User: The target is succinate dehydrogenase assembly factor 2 from Thermomonas sp.: MNEEQIELNKLRWRCRRGMLELDVLLARWLERRWRQSPMPQRAVFLRLLDCEDDRLWRWLSGLDRPDDPEFVALVDEIRNLPVRA
The starting antibody Fv is: VH: DVQLQESGPSLVKPSQTLSLTCSVTGDEISSQDWSWIRKFPGNRLEYMGYVSIIGNTNYNPSLKSRISITRDTSKNQYYLDLNSVTTEDTATYYCANDMGDYWGQGTLVTVSA VL: DIVLTQSPATLSVTPGNSVSLSCRASQSIENLLHWYQQKSHESPRLLIKYASTLVSGIPSRFSGSGSGTDFTLSINSVETEDFGMYFCQQVKTLHKTFGGGTKLEIK

Predicted starting complex, target first:
Amino acid sequence: MNEEQIELNKLRWRCRRGMLELDVLLARWLERRWRQSPMPQRAVFLRLLDCEDDRLWRWLSGLDRPDDPEFVALVDEIRNLPVRA
Amino acid sequence: DVQLQESGPSLVKPSQTLSLTCSVTGDEISSQDWSWIRKFPGNRLEYMGYVSIIGNTNYNPSLKSRISITRDTSKNQYYLDLNSVTTEDTATYYCANDMGDYWGQGTLVTVSA
Amino acid sequence: DIVLTQSPATLSVTPGNSVSLSCRASQSIENLLHWYQQKSHESPRLLIKYASTLVSGIPSRFSGSGSGTDFTLSINSVETEDFGMYFCQQVKTLHKTFGGGTKLEIK
Repeated sequence: MNEEQIELNKLRWRCRRGMLELDVLLARWLERRWRQSPMPQRAVFLRLLDCEDDRLWRWLSGLDRPDDPEFVALVDEIRNLPVRA
Repeated sequence: DVQLQESGPSLVKPSQTLSLTCSVTGDEISSQDWSWIRKFPGNRLEYMGYVSIIGNTNYNPSLKSRISITRDTSKNQYYLDLNSVTTEDTATYYCANDMGDYWGQGTLVTVSA
Repeated sequence: DIVLTQSPATLSVTPGNSVSLSCRASQSIENLLHWYQQKSHESPRLLIKYASTLVSGIPSRFSGSGSGTDFTLSINSVETEDFGMYFCQQVKTLHKTFGGGTKLEIK
């Protein structure tokens, strides 16, 4: 298993928060966007994963907005991933 | 390609409920947030609200007592219901994804006795 | 509510000249502002996300700048197809308010 695959597996574990809808949203962005994301965006995602689960749930379900504008942009992307054409 | 199309009546009487449908093709409605926006005579846009990918809603506070946005994932449609309309609700109504990348063509709804 | 004030209300320009459109927020919204174009008889078209990010497929003559409360949409060398309405939208809050618009018209 190469280093990128090992890193992705660790990230998959971090996306599992024990809340079905939250886990799905985080995993979906990881699987579809991580590999093509530049390092600054990856860093934002890593910081997002450090946030408390109840805050992540409120943001990703549309009940609240983060204060951090980088989180706002990432949360918007996660919540609005298009169907692949 | 993602395409949105509004449908519904073009004329509604005051005090009635305005009901519109947005039909979505090229994307599953459960994959994005979907919003309604209206444009008044005089070119003013008003954000009305959205339904999220998990079915949660958020509404414009000025409309909160009168508005309902719902969806039907099996028909790939989402809906606007605006209760107790007045002539001030006359506008062109647009459905759009909440990111703003995709918009319907708009439908003019006139509220008149 | 966050109020967005756009100025001027109408801007007349000869094709080939450059213009700047202003949007001012009633409170800081960081970079959380989108710009839209709406031509006659068309739906709004997203031009700029998050103050300065050009949307894929939008001509590079469009650019956005600003942060906090003051934002600018710039159109370098206006083309005849650019005439119409321009709106800003704040996306800091869930209630994503629009500005009043600027009409760009031929001089």
Where do they meet?

Advisor: The site spans the target's helical Glu21, Leu25, Ser61, Pro69, Asp76 and Arg79, its Gly62–Arg65 loop and its Asn80–Ala85 tail. All structures and binding effects here are predicted, not measured. Antibody residues are marked HC (heavy chain) or LC (light chain) and numbered sequentially along each; unmarked residues are the target's. Each mutant is compared with the template, the best design so far.

User: What do HC Ile54Thr and LC Tyr50Glu do?

Advisor: HC Ile54 packs against Glu21, Trp57 and Ser61; LC Tyr50 rests on Ala73 and hydrogen-bonds to Asp76. Predicted binding is greatly reduced, with no reliable pose. Threonine offers less nonpolar surface, and glutamate may repel Asp76.

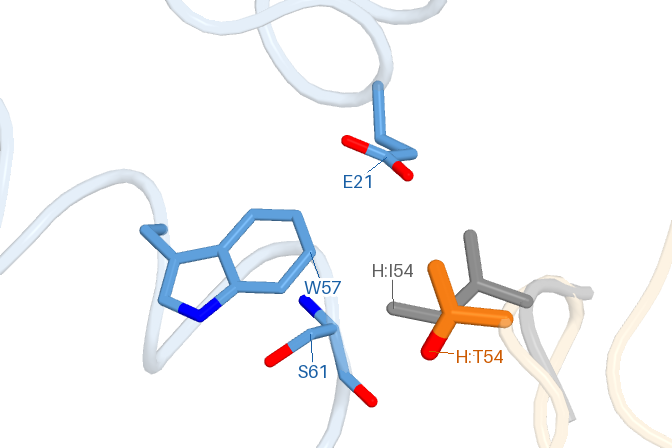
HC Ile54Thr on the template's pose near Glu21, Trp57 and Ser61, with the old side chain gray, the new orange and target residues blue. These views use one predicted model apiece and draw its polar contacts as dashes; the description keeps to bonds found in a majority of the models.

User: And HC Gly26Ser with LC Tyr50Arg?

Advisor: HC Gly26 has no steady contact, while LC Tyr50 meets Ala73 and Asp76. The mutant ranks far worse, its placement uncertain. Arginine could pair with Asp76 but may not replace the ring's packing.

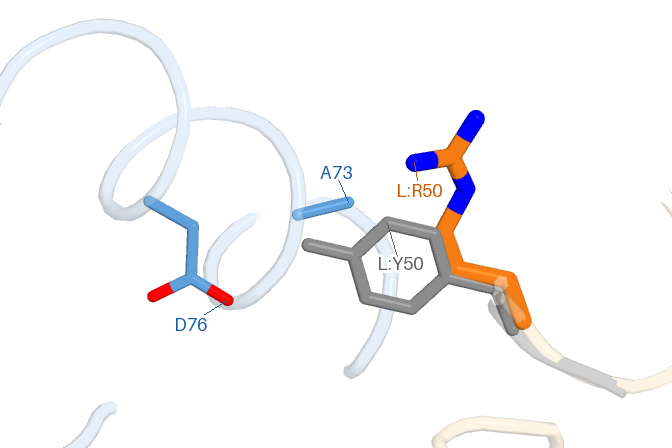
LC Tyr50Arg on the template's pose, beside Ala73 and Asp76.

User: What about HC Ser52Ala and HC Ile54Leu?

Advisor: In CDR-H2, HC Ser52 hydrogen-bonds to the Ser61 backbone, and HC Ile54 touches Glu21, Trp57 and Ser61. Predicted binding is improved, making this the template. Alanine gives up the bond and only grazes Ser61 and Arg79; leucine keeps all three partners. It may fit them better, though neither substitution is isolated.

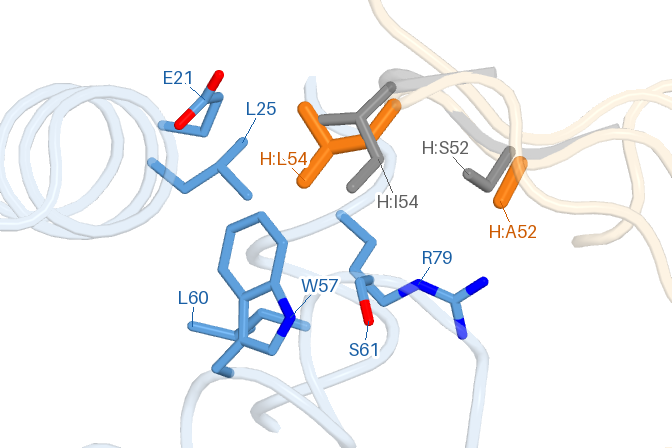
HC Ile54Leu and HC Ser52Ala near Glu21, Trp57, Ser61 and Arg79.

User: How does HC Asp27Phe fare?

Advisor: This CDR-H1 aspartate touches Pro82 and Val83 and hydrogen-bonds to the Val83 backbone. Predicted binding is essentially unchanged, so the template stays. The ring packs only against Pro82, and HC Glu28 leaves Val83, but HC Gln32 gains a bond to the Asn80 backbone, perhaps compensating.

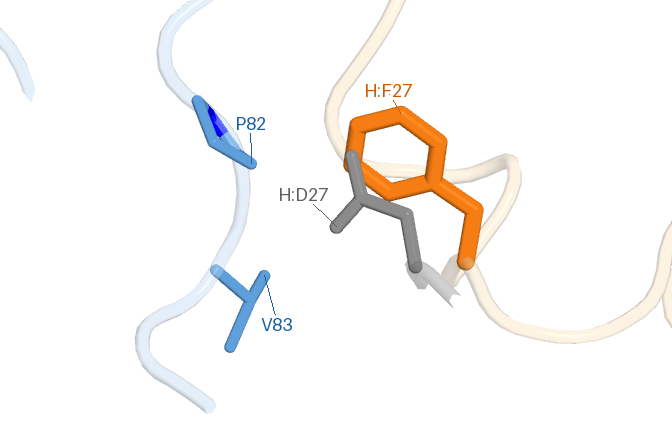
HC Asp27Phe beside Pro82 and Val83.

User: What of LC Val91Thr with LC Lys92Ser?

Advisor: In CDR-L3, the LC Val91 backbone hydrogen-bonds to Arg65, which LC Lys92 just brushes. There is a large predicted loss and no dependable pose. Threonine could keep a backbone bond, so the contacts leave this unexplained.

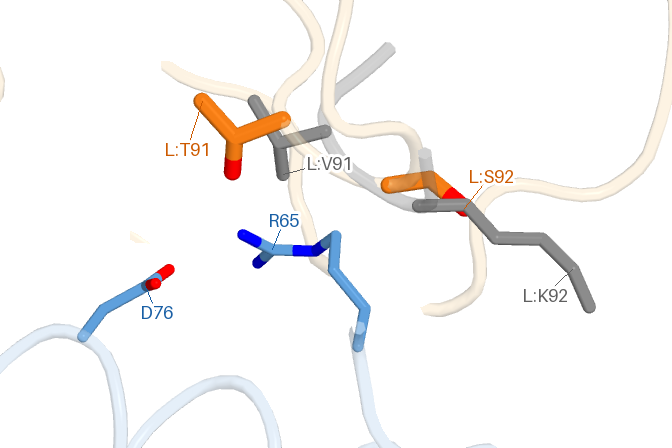
LC Val91Thr and LC Lys92Ser with Arg65 and Asp76.

User: And HC Asp27Tyr plus HC Met99Pro?

Advisor: HC Asp27 meets Pro82 and Val83; HC Met99, in CDR-H3, lies against Asp76 and Asn80. The pair ranks far worse, without a trustworthy pose. Since HC position 27 tolerates phenylalanine, the likelier cause is proline, which has little reach and constrains the backbone.

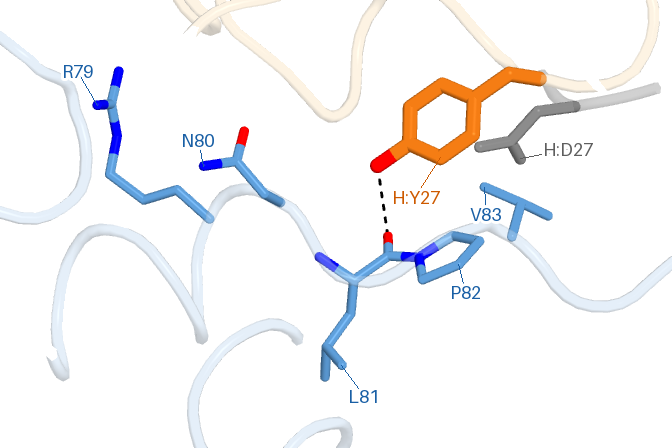
HC Asp27Tyr beside the Arg79–Val83 stretch.

User: What happens with HC Ser31Tyr and HC Ile53Glu?

Advisor: HC Ser31 skims Arg28 and Arg79–Val83, while HC Ile53 packs against Leu25 and Arg79. Predicted binding is reduced. Tyrosine reaches Val83, but glutamate holds no steady contact, even with Arg79. This patch probably prefers nonpolar packing to a charge.

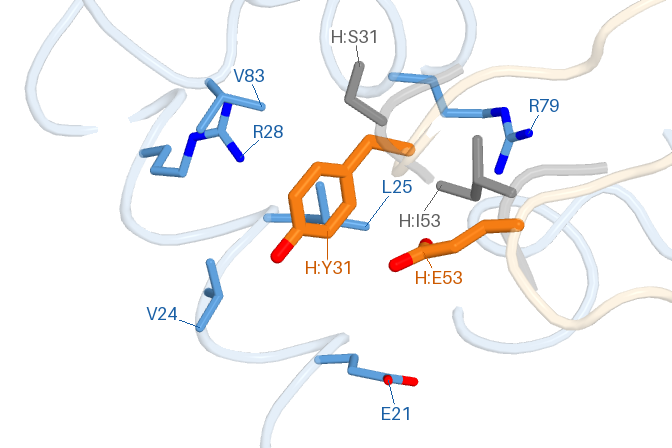
HC Ser31Tyr and HC Ile53Glu near Leu25, Arg28, Arg79 and Val83, with the template laid onto the mutant's pose.

User: How about LC Leu32Ala and LC Val91Ile?

Advisor: LC Leu32, in CDR-L1, covers Pro69 and Val72; the LC Val91 backbone binds Arg65. The mutant ranks worse. Isoleucine keeps that bond and LC Lys92 gains one to the Asp67 backbone, but alanine loses both partners and HC Asn56 leaves Leu63. Alanine is probably too short for this hydrophobic patch.

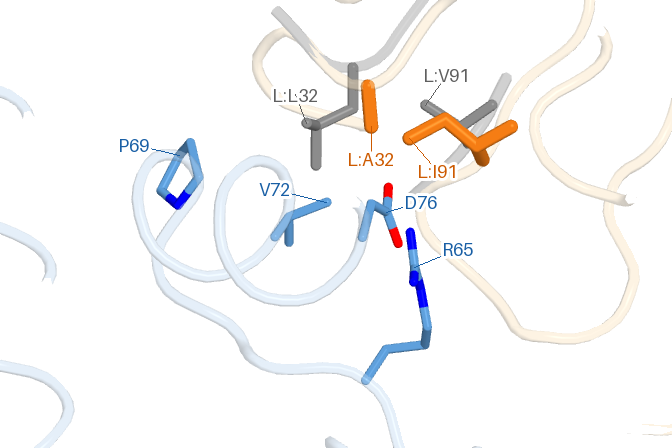
LC Val91Ile and LC Leu32Ala near Arg65, Pro69 and Val72.

User: And HC Asp27Val with LC Tyr50Arg?

Advisor: The old residues contact Pro82 and Val83, and Ala73 and Asp76, respectively. A large predicted loss follows, with no settled pose. All three mutants replacing LC Tyr50 fare this way, suggesting that its ring and hydroxyl matter, although each carries another substitution.

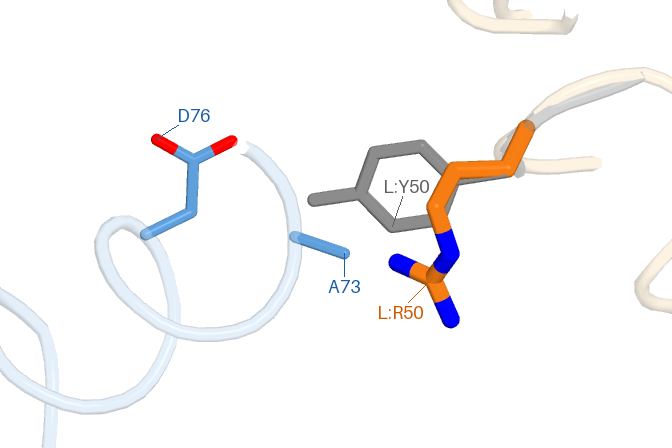
LC Tyr50Arg on the template's pose, near Ala73 and Asp76.

User: What do HC Asp27Asn and HC Asp33Glu do?

Advisor: HC Asp27 binds the Val83 backbone. HC Asp33 forms a salt bridge with Arg79 and hydrogen-bonds to Asn80 through both backbone and side chain. Predicted binding is sharply reduced, and the pose is uncertain. Glutamate's extra carbon may upset that network.

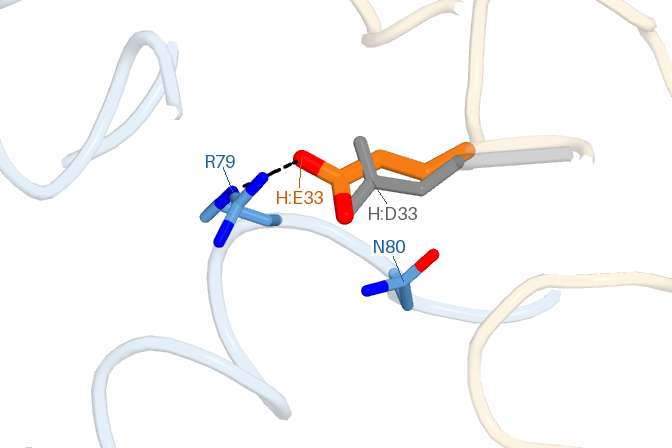
HC Asp33Glu beside Arg79 and Asn80.

User: What about HC Asp27Val with HC Tyr50Phe?

Advisor: HC Asp27 touches Pro82 and Val83; HC Tyr50, in CDR-H2, hydrogen-bonds to the Gly62 backbone. This mutant ranks better and becomes the template. Valine packs against Val83, while phenylalanine lightly touches Gly62 and Arg79. HC Gln32 gains a bond to the Leu81 backbone, and HC Glu28 leaves Val83. The two lost hydrogen bonds may not repay the cost of shedding water, but the credit cannot be divided.

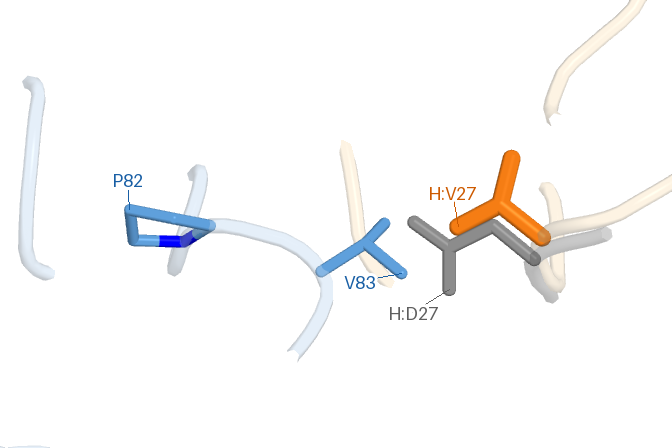
HC Asp27Val beside Pro82 and Val83.

User: And HC Asn56Tyr plus LC Leu32Phe?

Advisor: HC Asn56 hydrogen-bonds to the Ser61 backbone and touches Leu63; LC Leu32 covers Pro69 and Val72. The predicted loss is large, with no reliable placement. Either ring could crowd the interface.

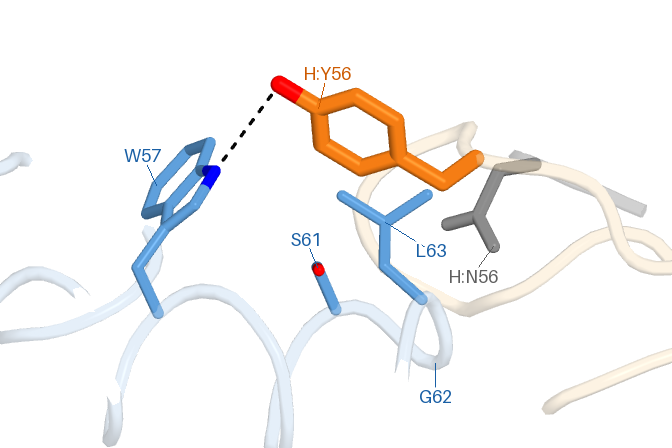
HC Asn56Tyr near Trp57, Ser61, Gly62 and Leu63.

User: How does HC Gln32Met fare?

Advisor: The glutamine packs against Asn80 and hydrogen-bonds to the Leu81 backbone. There is a predicted gain, and this becomes the template. Methionine packs against Asn80 and Pro82, and HC Val27 shifts from Val83 to Pro82. New backbone-to-backbone bonds join HC Gly26 to Ala85 and HC Glu28 to Val83. Nonpolar packing on the proline seems to align the tail with CDR-H1.

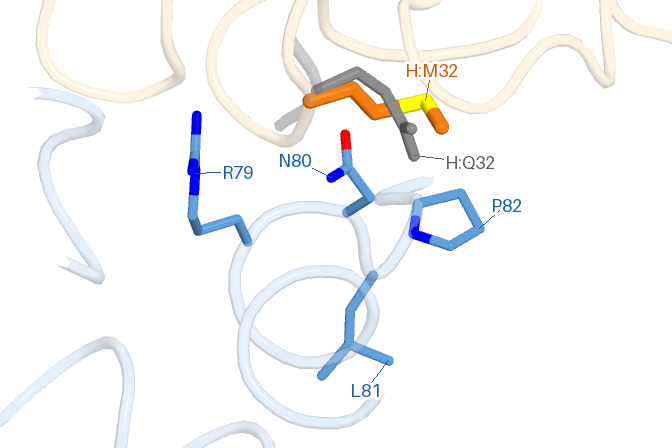
HC Gln32Met beside Arg79, Asn80, Leu81 and Pro82.

User: What of LC Leu94Ile and LC Lys96Thr?

Advisor: LC Leu94 lies against Asp64 and Arg65, and LC Lys96 sits near the like-charged Arg65. The mutant ranks far worse. Isoleucine keeps only Asp64, and threonine has no steady contact. HC Asp33 loses a bond to Asn80, and HC Asn56 leaves Leu63. Lost packing may outweigh any relief of repulsion.

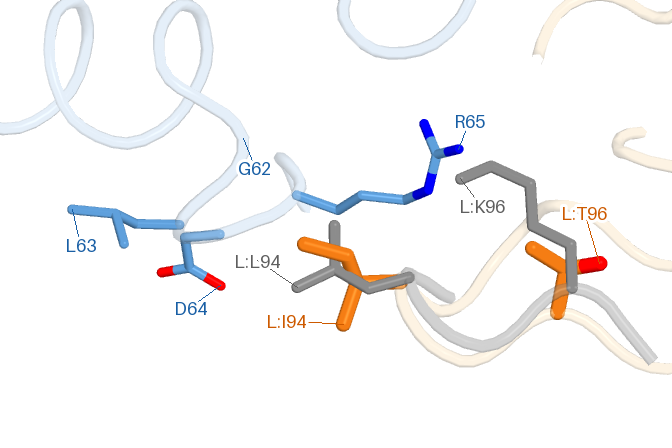
LC Leu94Ile and LC Lys96Thr beside the Gly62–Arg65 loop.

User: And HC Asp33Tyr with LC Lys96Ser?

Advisor: HC Asp33 holds Arg79 and Asn80, while LC Lys96 neighbors Arg65. Predicted binding is greatly reduced, leaving no credible pose. Tyrosine cannot form the salt bridge, though losing the lysine may also matter.

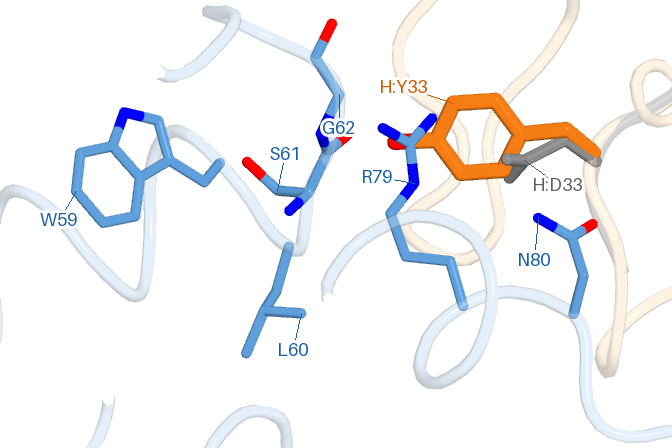
HC Asp33Tyr on the template's pose, near Ser61, Arg79 and Asn80.

User: What about HC Met32Leu and HC Asp33Glu?

Advisor: HC Met32 packs against Asn80 and Pro82, and HC Asp33 binds Arg79 and Asn80. The pair ranks worse. Leucine keeps both partners; glutamate keeps the salt bridge but loses both Asn80 bonds. LC Leu94 gains Gly62 and Leu63, and LC Lys96 is no longer near Arg65. Aspartate's shorter reach probably matters alongside its charge.

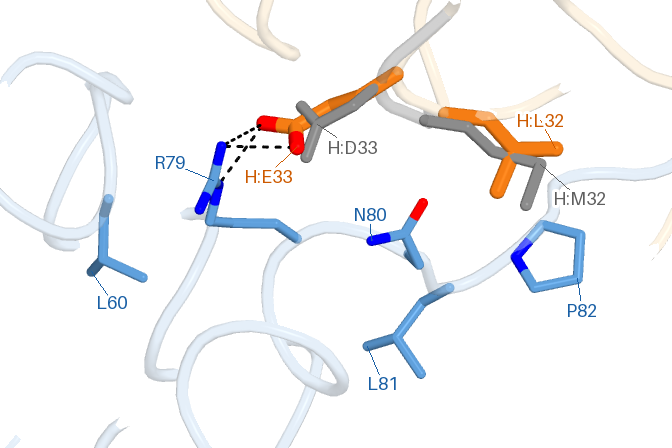
HC Asp33Glu and HC Met32Leu near Arg79, Asn80 and Pro82.

User: Which design is best overall?

Advisor: It carries HC Asp27Val, Gln32Met, Tyr50Phe, Ser52Ala and Ile54Leu, with the LC unchanged. It ranks far better than the start, and its predicted interface is confident: VH: DVQLQESGPSLVKPSQTLSLTCSVTGVEISSMDWSWIRKFPGNRLEYMGFVAILGNTNYNPSLKSRISITRDTSKNQYYLDLNSVTTEDTATYYCANDMGDYWGQGTLVTVSA VL: DIVLTQSPATLSVTPGNSVSLSCRASQSIENLLHWYQQKSHESPRLLIKYASTLVSGIPSRFSGSGSGTDFTLSINSVETEDFGMYFCQQVKTLHKTFGGGTKLEIK

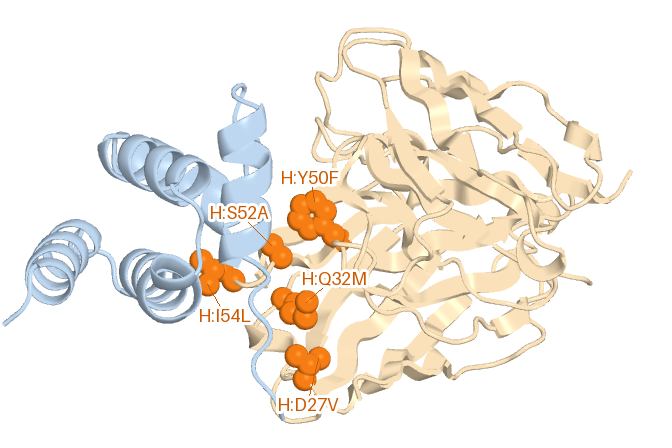
The final complex, with the target pale blue, the antibody pale orange and substituted side chains as orange spheres.

User: What does this target want from a binder?

Advisor: The predictions favor a short acid at HC 33 for Arg79 and Asn80, and methionine at HC 32 against Pro82, with CDR-H1 backbone bonds along the tail. They favor nonpolar side chains at HC 53 for Leu25, HC 54 for Glu21 and Ser61, and HC 99 for Asp76 and Asn80, plus asparagine at HC 56 for Ser61. HC 27, 50 and 52 can give up their hydrogen bonds.

On the LC, they favor Tyr50 for Ala73 and Asp76, Leu32 for Pro69 and Val72, and the original CDR-L3 around Arg65. They disfavor charges at HC 53 or LC 50, longer residues at HC 33, proline at HC 99, a ring at HC 56, and shrinking or enlarging LC 32. These cautions come from paired substitutions, so each remains an inference.